# Designing a minibinder against RecX

The target is regulatory protein RecX from Bacteroidota.

Target sequence: MTAQDSSTDFFLEKVRHYCDYQERTILEVEQKLKSWSVTDAQITKIITRLEEEDMINEERFARAYALGKMRNNRWGRNKIMAGMFSKGLSELMIQIGLSEIEEEEYREILRKMLANKKIDESDPYKYRIKLAHYALQKGFQSNLIWEIINEMH

Starting binder: NEEKAERLAEMVLRENSGGGKPTSDDIEDALVAARVFASGDDDDDDDDDDDEDDEERAKLLKIIRKVVKRYLRQ

Co-folded model of the target and the binder:
Amino acid sequence: MTAQDSSTDFFLEKVRHYCDYQERTILEVEQKLKSWSVTDAQITKIITRLEEEDMINEERFARAYALGKMRNNRWGRNKIMAGMFSKGLSELMIQIGLSEIEEEEYREILRKMLANKKIDESDPYKYRIKLAHYALQKGFQSNLIWEIINEMH
Amino acid sequence: NEEKAERLAEMVLRENSGGGKPTSDDIEDALVAARVFASGDDDDDDDDDDDEDDEERAKLLKIIRKVVKRYLRQ
């Protein structure tokens, strides 16, 4: 057993606790290991072991992330995609995560969000534009936003 | 960086247009995604009342126009 093998085992055990605390992407684990000055060669070995142990599973991450952000944070698909992209997920994993979104639930979340939003604007035309802008910034698709806003009148 | 923002914008355009010709709505959607990416991984940032910075918007629109041009040439 070399000194490098002992170092690898030490950081593997340390990062297991990081992964055990919550779901992580490969990028998140890499950044954590780099913050501990772990070498690229050791990072590769550690990531491989974590994947073999199912401590990291990016499909599982993507599915939970998409549902969680939609349900708990009221995010639309565009913001969910950007979030998963920033966490290093591949396009395939992002598409898999988005596939968890059931259309009727998604529309109902948007509808409730718009119905509950308070906007201080007396001009009905400006009110609708401000409401649409709010939903757009939450990541909902522009055509869907206007469809729902028009239904509410 | 700009290259990653372009990749994300292209991905959003492809997803929202279904592989067809992007509409102005699709372009606006891609702009939002690029803005969220440029501002970092933020769980609860976009509080109400915050208007988009004009300079930031102009920069992002330049990126989106470039991506749309490339997308339509395919």

Every structure and binding effect described here is a computational prediction rather than a measurement.

## The binder's helices and loop

In round 1, L8Y+M11L+D41G is predicted to disfavor binding. In the starting design, our baseline, helix 1 lays Leu8 against target Ala82 and Phe85, and Met11 against target Met81, Phe85, Glu91 and Ile94. The binder's loop residue Asp41 only grazes the target. The variant cannot be placed reliably, so no single replacement can be blamed.

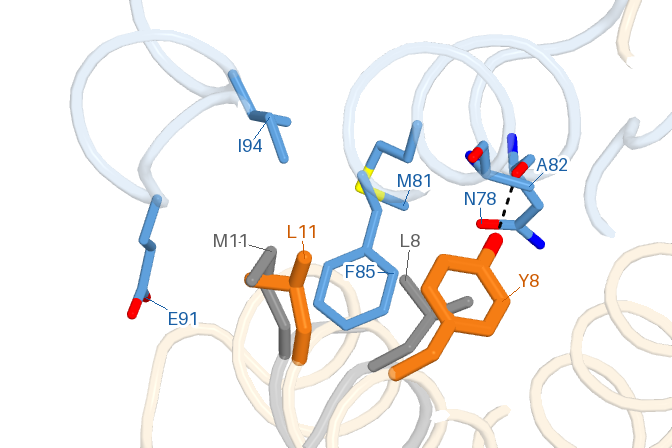
M11L and L8Y near target Met81, Ala82 and Phe85, with old side chains in gray, new ones in orange and target residues in blue. Throughout, dashed lines are the polar contacts of just the one model drawn; the description keeps to bonds found in a majority of the models.

Following N16E+A33F+D50Y in round 2, predicted binding is greatly reduced. Binder Asn16 normally hydrogen-bonds to target Asn78, Ala33 on helix 2 sits just off target Asn78 and Ala82, and Asp50 in the loop has no lasting partner. Again there is no trustworthy pose. A disrupted hydrogen bond or crowding by phenylalanine are both plausible causes.

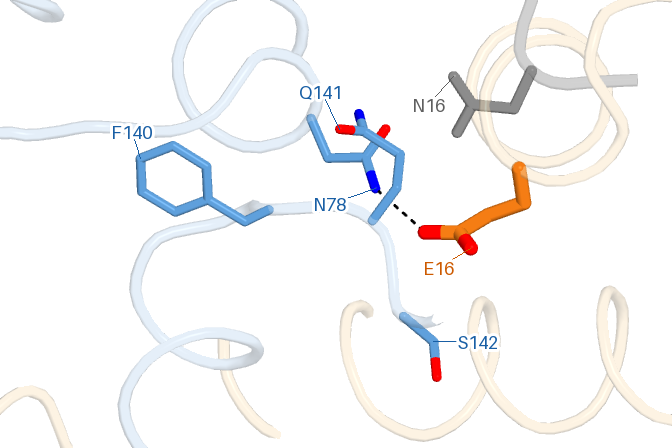
N16E near target Asn78, Gln141 and Ser142.

For round 3, consider F37Y, which tends to leave predicted binding alone. Either ring on the binder's helix 2 rests against target Phe85 and Ser86, and the added hydroxyl finds no new partner. The baseline keeps Phe37.

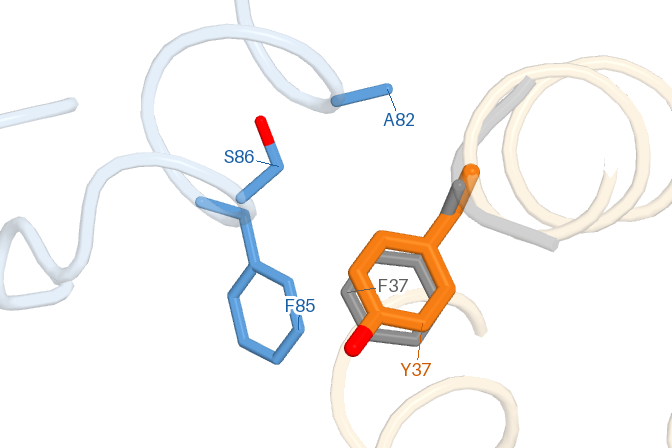
F37Y beside target Phe85 and Ser86.

## Helix 2 near target Ser142

In round 4, binding after D25H is predicted to be better than that of the baseline. Binder Asp25 lies against target Ser142 and hydrogen-bonds to it. Histidine does both and also reaches target Asn143, so its ring probably helps by covering more surface while staying polar. His25 joins the baseline.

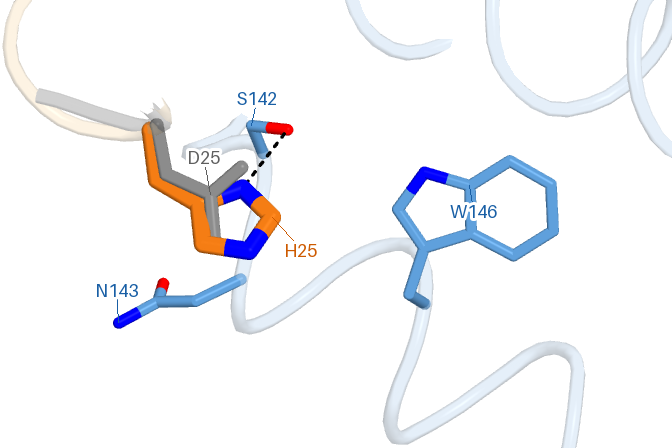
D25H with target Ser142, Asn143 and Trp146.

Once E28Y is made in round 5, the modelled interaction is undermined. Binder Tyr28 meets target Leu136 just as glutamate does, but its neighbors change. Binder Asp29 gains a hydrogen bond to target Ser142 yet loses its packing with target Asn78, and binder His25 no longer nestles against that serine. The bulky ring may unsettle this stretch, and Glu28 stays.

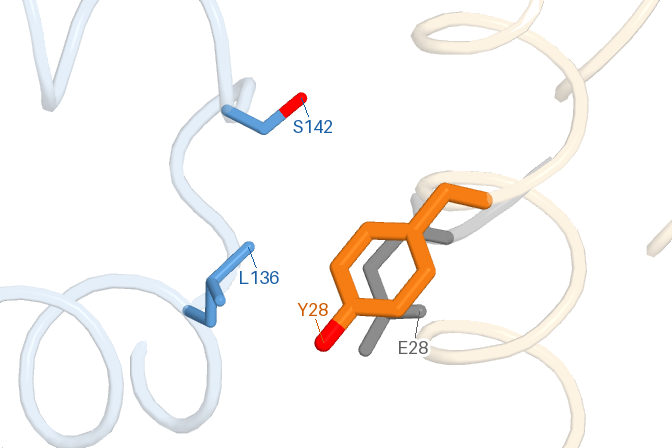
E28Y with target Leu136 and Ser142.

## Helix 1 and the acidic loop

Against the target, M11I in round 6 makes for a better predicted binder. On helix 1, Ile11 keeps methionine's contacts with target Phe85 and Glu91 but gives up target Met81 and Ile94. That smaller footprint doesn't explain the gain, though a less flexible side chain may cost less to hold in place. Ile11 is carried forward.

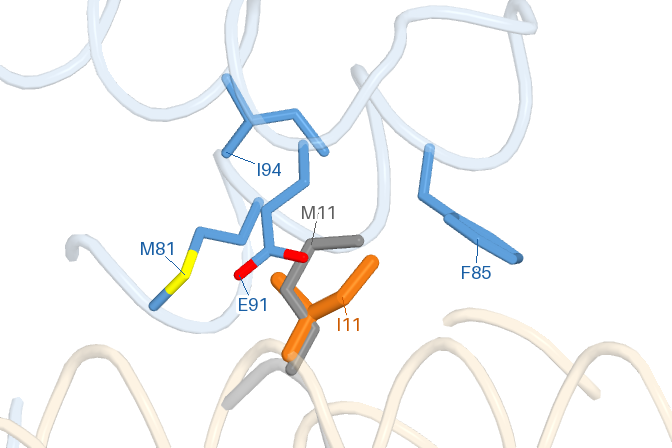
M11I among target Met81, Phe85, Glu91 and Ile94.

In round 7, D48G in the binder's loop has a neutral influence on predicted binding. Asp48 forms a salt bridge with target Lys117, whereas glycine has no persistent contact. An exposed ion pair on a flexible loop is apparently worth little here. The baseline is unchanged.

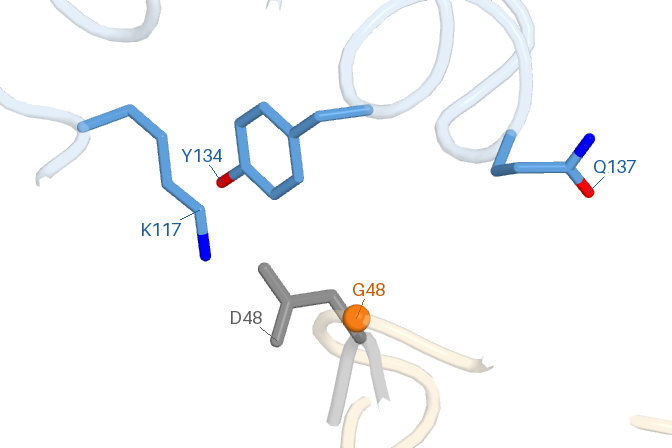
D48G near target Lys117, Tyr134 and Gln137.

Following L8R+V12I+R35Y in round 8, predicted binding falls sharply. In the baseline, binder Leu8 covers target Ala82 and Phe85, Val12 meets target Met81, and Arg35 on helix 2 brushes target Gln137. The variant has no dependable docking position. Putting a charge into the hydrophobic patch is a likely problem, but L8R is never tested alone.

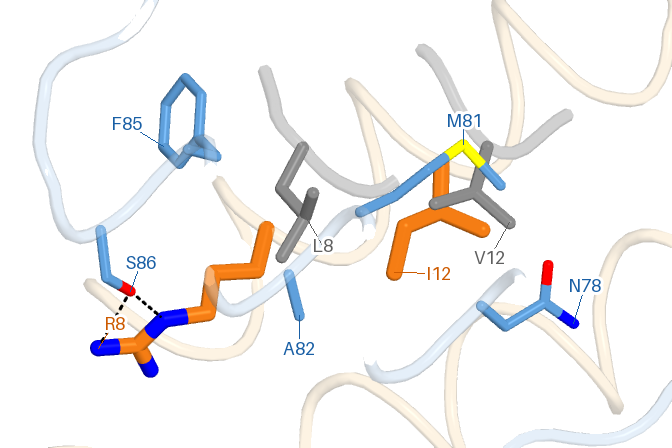
L8R and V12I near target Met81, Ala82 and Phe85.

Round 9 brings D41V+D43H, which tends to improve predicted binding. By now binder Asp41 forms a salt bridge with target Lys79, and valine trades that for packing against target Trp75, Ala82 and Gly83. Binder position 43 loses its faint contact with the tryptophan, and binder Val36 loses target Ala82. The new hydrophobic foothold is the likeliest explanation, although the replacements are not separated. Both enter the baseline.

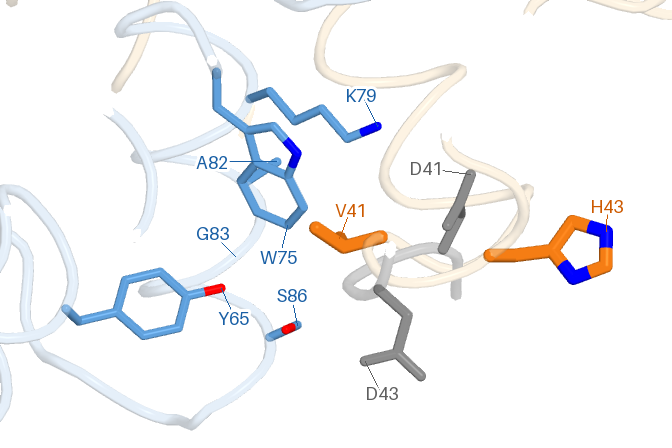
D41V and D43H near target Trp75, Lys79, Ala82 and Gly83.

In round 10, predicted binding after D50L is on par with the baseline. This binder loop position skims target His133 as aspartate and target Gln137 as leucine. Neither makes a substantial contact, so there is probably little for leucine to bury. Asp50 stays.

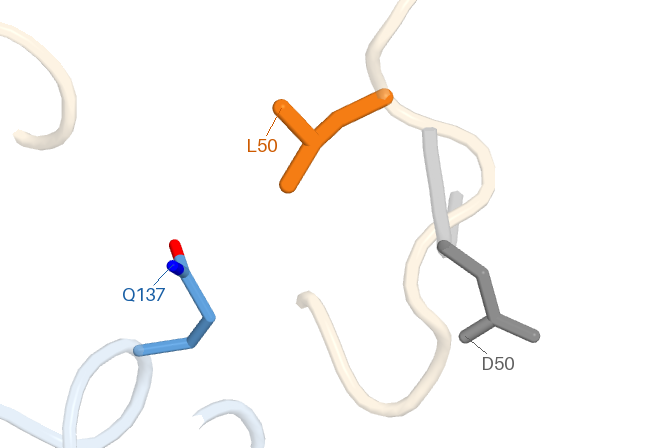
D50L near target Gln137, with the old binder overlaid on the new pose.

Once K4N+E15K+V41I is made in round 11, the computed interaction is weakened. The partners stay the same: binder position 4 meets target Phe85, position 15 meets target Met81 and Leu98, and position 41 meets target Trp75, Ala82 and Gly83. The contacts therefore don't show whether the altered charges on helix 1 or the larger loop residue are responsible. None is kept.

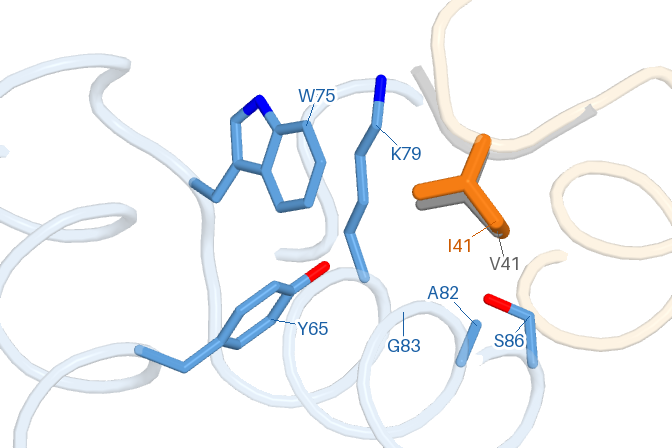
V41I beside target Trp75, Ala82 and Gly83.

## Along helix 2 and its neighbors

Against the target, F37Y, retried on the current baseline in round 12, makes for an essentially unchanged predicted binder. Binder Tyr37 again sits on target Phe85 and Ser86 as phenylalanine does, suggesting that the shared ring is what matters. Phe37 remains.

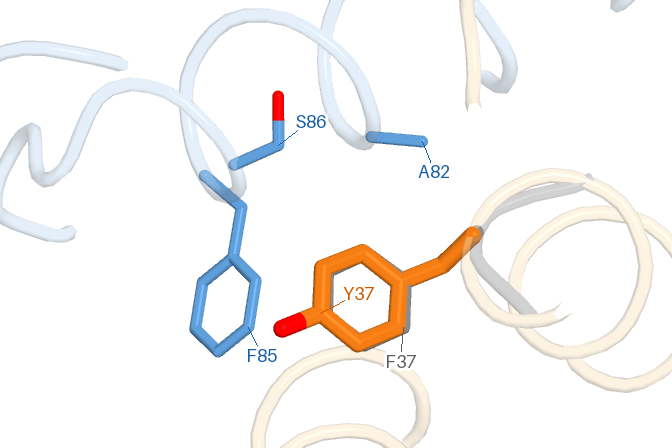
F37Y with target Ala82, Phe85 and Ser86.

In round 13, E28F+F37W on helix 2 is predicted to disfavor binding. Binder Trp37 holds target Phe85 but loses Ser86, while binder Phe28 adds target Ser142 to Leu136. Binder His25 and Asp29 shift contacts just as in round 5. Binder Asp44 also gains a salt bridge to target Lys138, and binder Arg35 loses a hydrogen bond to target Gln137. The repeated pattern points toward the ring at 28, without clearing the tryptophan. Both are dropped.

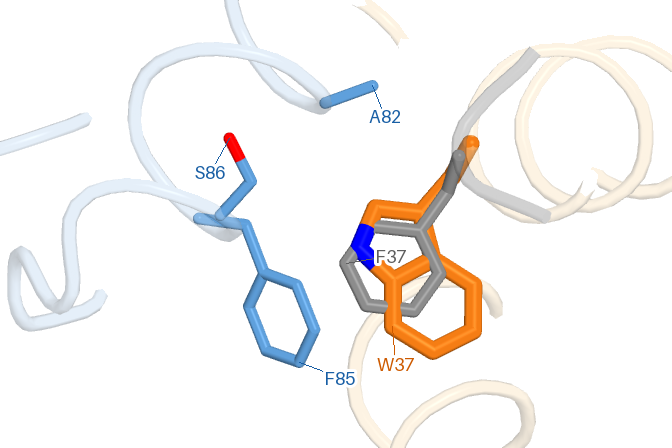
F37W near target Phe85 and Ser86.

Following E15T+V36I+S39A in round 14, predicted binding is enhanced. On helix 1, Thr15 keeps target Met81 and exchanges contact with target Leu98 for a hydrogen bond to target Gln95. On helix 2, Ile36 leans on target Lys79 as valine does, and position 39 stays clear of the target. The hydrogen bond may help, as may alanine's preference for helices, but credit belongs to the set, which becomes the baseline.

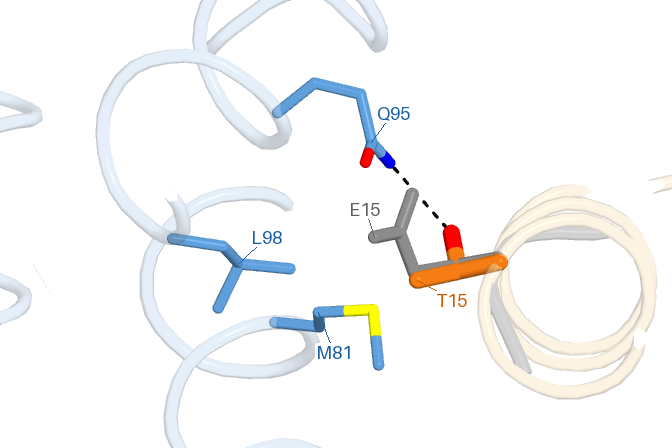
E15T with target Met81, Gln95 and Leu98.

For round 15, consider V32A+D48G+D50L, which tends to leave modelled binding where it is. Binder Ala32 still reaches target Leu136 despite being smaller, and both loop replacements only graze the area around target Gln137. Binder Glu28 gains packing with target Ser142, and binder Asp45 pairs with target Lys79. Position 32 seems tolerant, though those gains could mask a loss. The baseline stands.

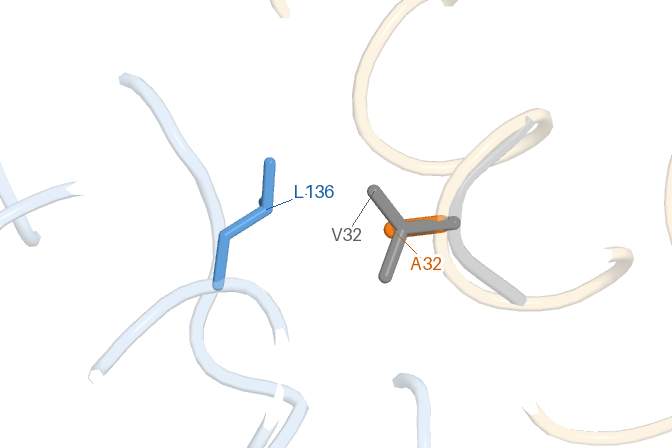
V32A beside target Leu136.

## Around target Trp75 and Phe85

In round 16, binding after R7Q+D42E+K59E is predicted to match the baseline. On helix 1, Gln7 keeps arginine's contact with target Phe85. In the loop, Asp42 hardly reaches target Trp75, while the longer glutamate lies against it and forms a salt bridge with target Lys69. Binder position 59, on helix 3, stays off the interface. The added contacts bring no net gain, and nothing is adopted.

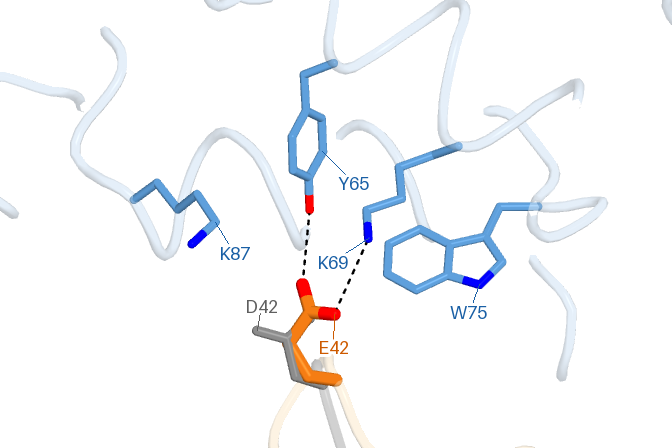
D42E with target Lys69 and Trp75.

Once D42E+K59E is made without R7Q in round 17, the predicted interaction is preserved. Binder Glu42 repeats its contacts and adds a hydrogen bond to target Tyr65, binder Asp45 pairs with target Lys79, and binder Glu59 remains uninvolved. Comparing the two rounds suggests that R7Q is roughly neutral, rather than hiding a benefit. The baseline is retained.

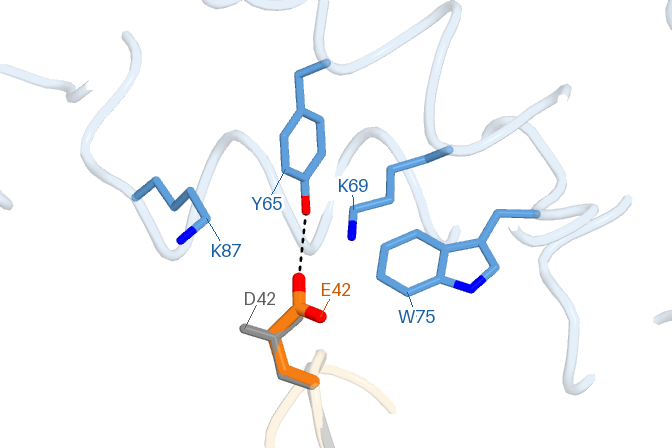
D42E with target Tyr65, Lys69 and Trp75.

Against the target, L8M+V12F+I36T in round 18 makes for a much worse predicted binder. Binder Met8 and Thr36 keep their predecessors' partners, while Phe12 extends from target Met81 to Asn78. Binder Asn16 loses its hydrogen bond to that asparagine, and target Ser142 loses packing from binder His25 and a hydrogen bond from binder Glu28. Phe12 may be wedging the polar contacts apart, though it isn't isolated. The set is discarded.

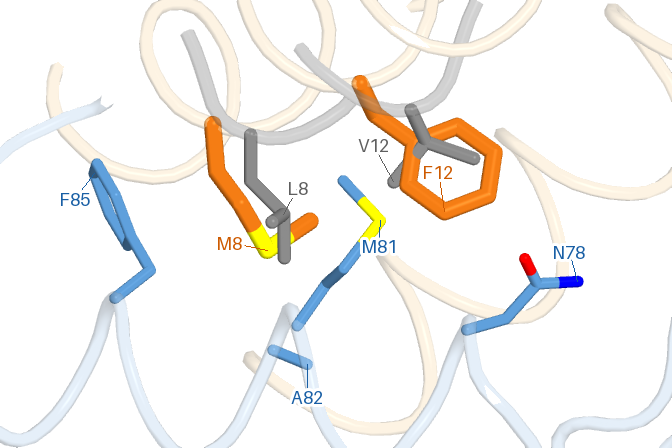
L8M and V12F near target Asn78, Met81, Ala82 and Phe85.

## The whole interface

The best design is the round 14 baseline, carrying M11I+E15T+D25H+V36I+S39A+D41V+D43H. It has a confidently modelled interface and is predicted to bind far better than the start.

Final binder: NEEKAERLAEIVLRTNSGGGKPTSHDIEDALVAARIFAAGVDHDDDDDDDDEDDEERAKLLKIIRKVVKRYLRQ

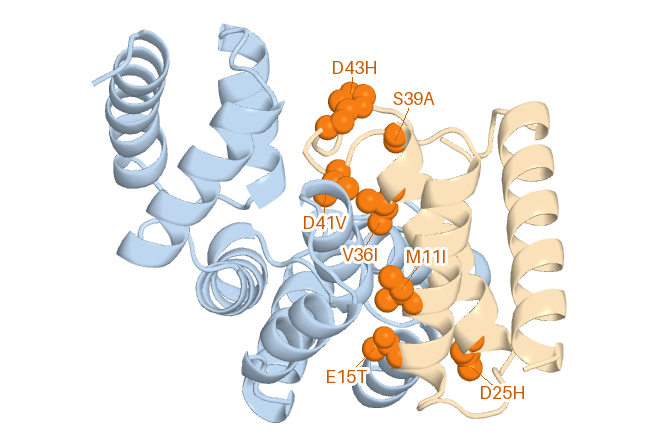
The final complex, with the target in pale blue, the binder in pale orange and side chains that differ from the start as orange spheres.

The predictions favor compact hydrophobic side chains over target Met81, Ala82 and Phe85, supplied by binder Leu8, Ile11 and Val12, with phenylalanine or tyrosine at 37. Binder Ile36 meets target Lys79, and Val41 anchors the loop by target Trp75, Ala82 and Gly83.

The polar side is modelled with binder Asn16 and Asp29 bonding to target Asn78, and binder His25, Glu28 and Asp29 engaging target Ser142. Binder Thr15 bonds to target Gln95, and binder Arg14 pairs with target Glu91.

The predictions argue against aromatic rings at binder position 28. They also urge caution with changing Leu8 or Asn16 and enlarging Val12, though that evidence comes only from combined replacements. Adding or removing salt bridges farther along the loop, as at positions 42 and 48, makes little difference to predicted binding.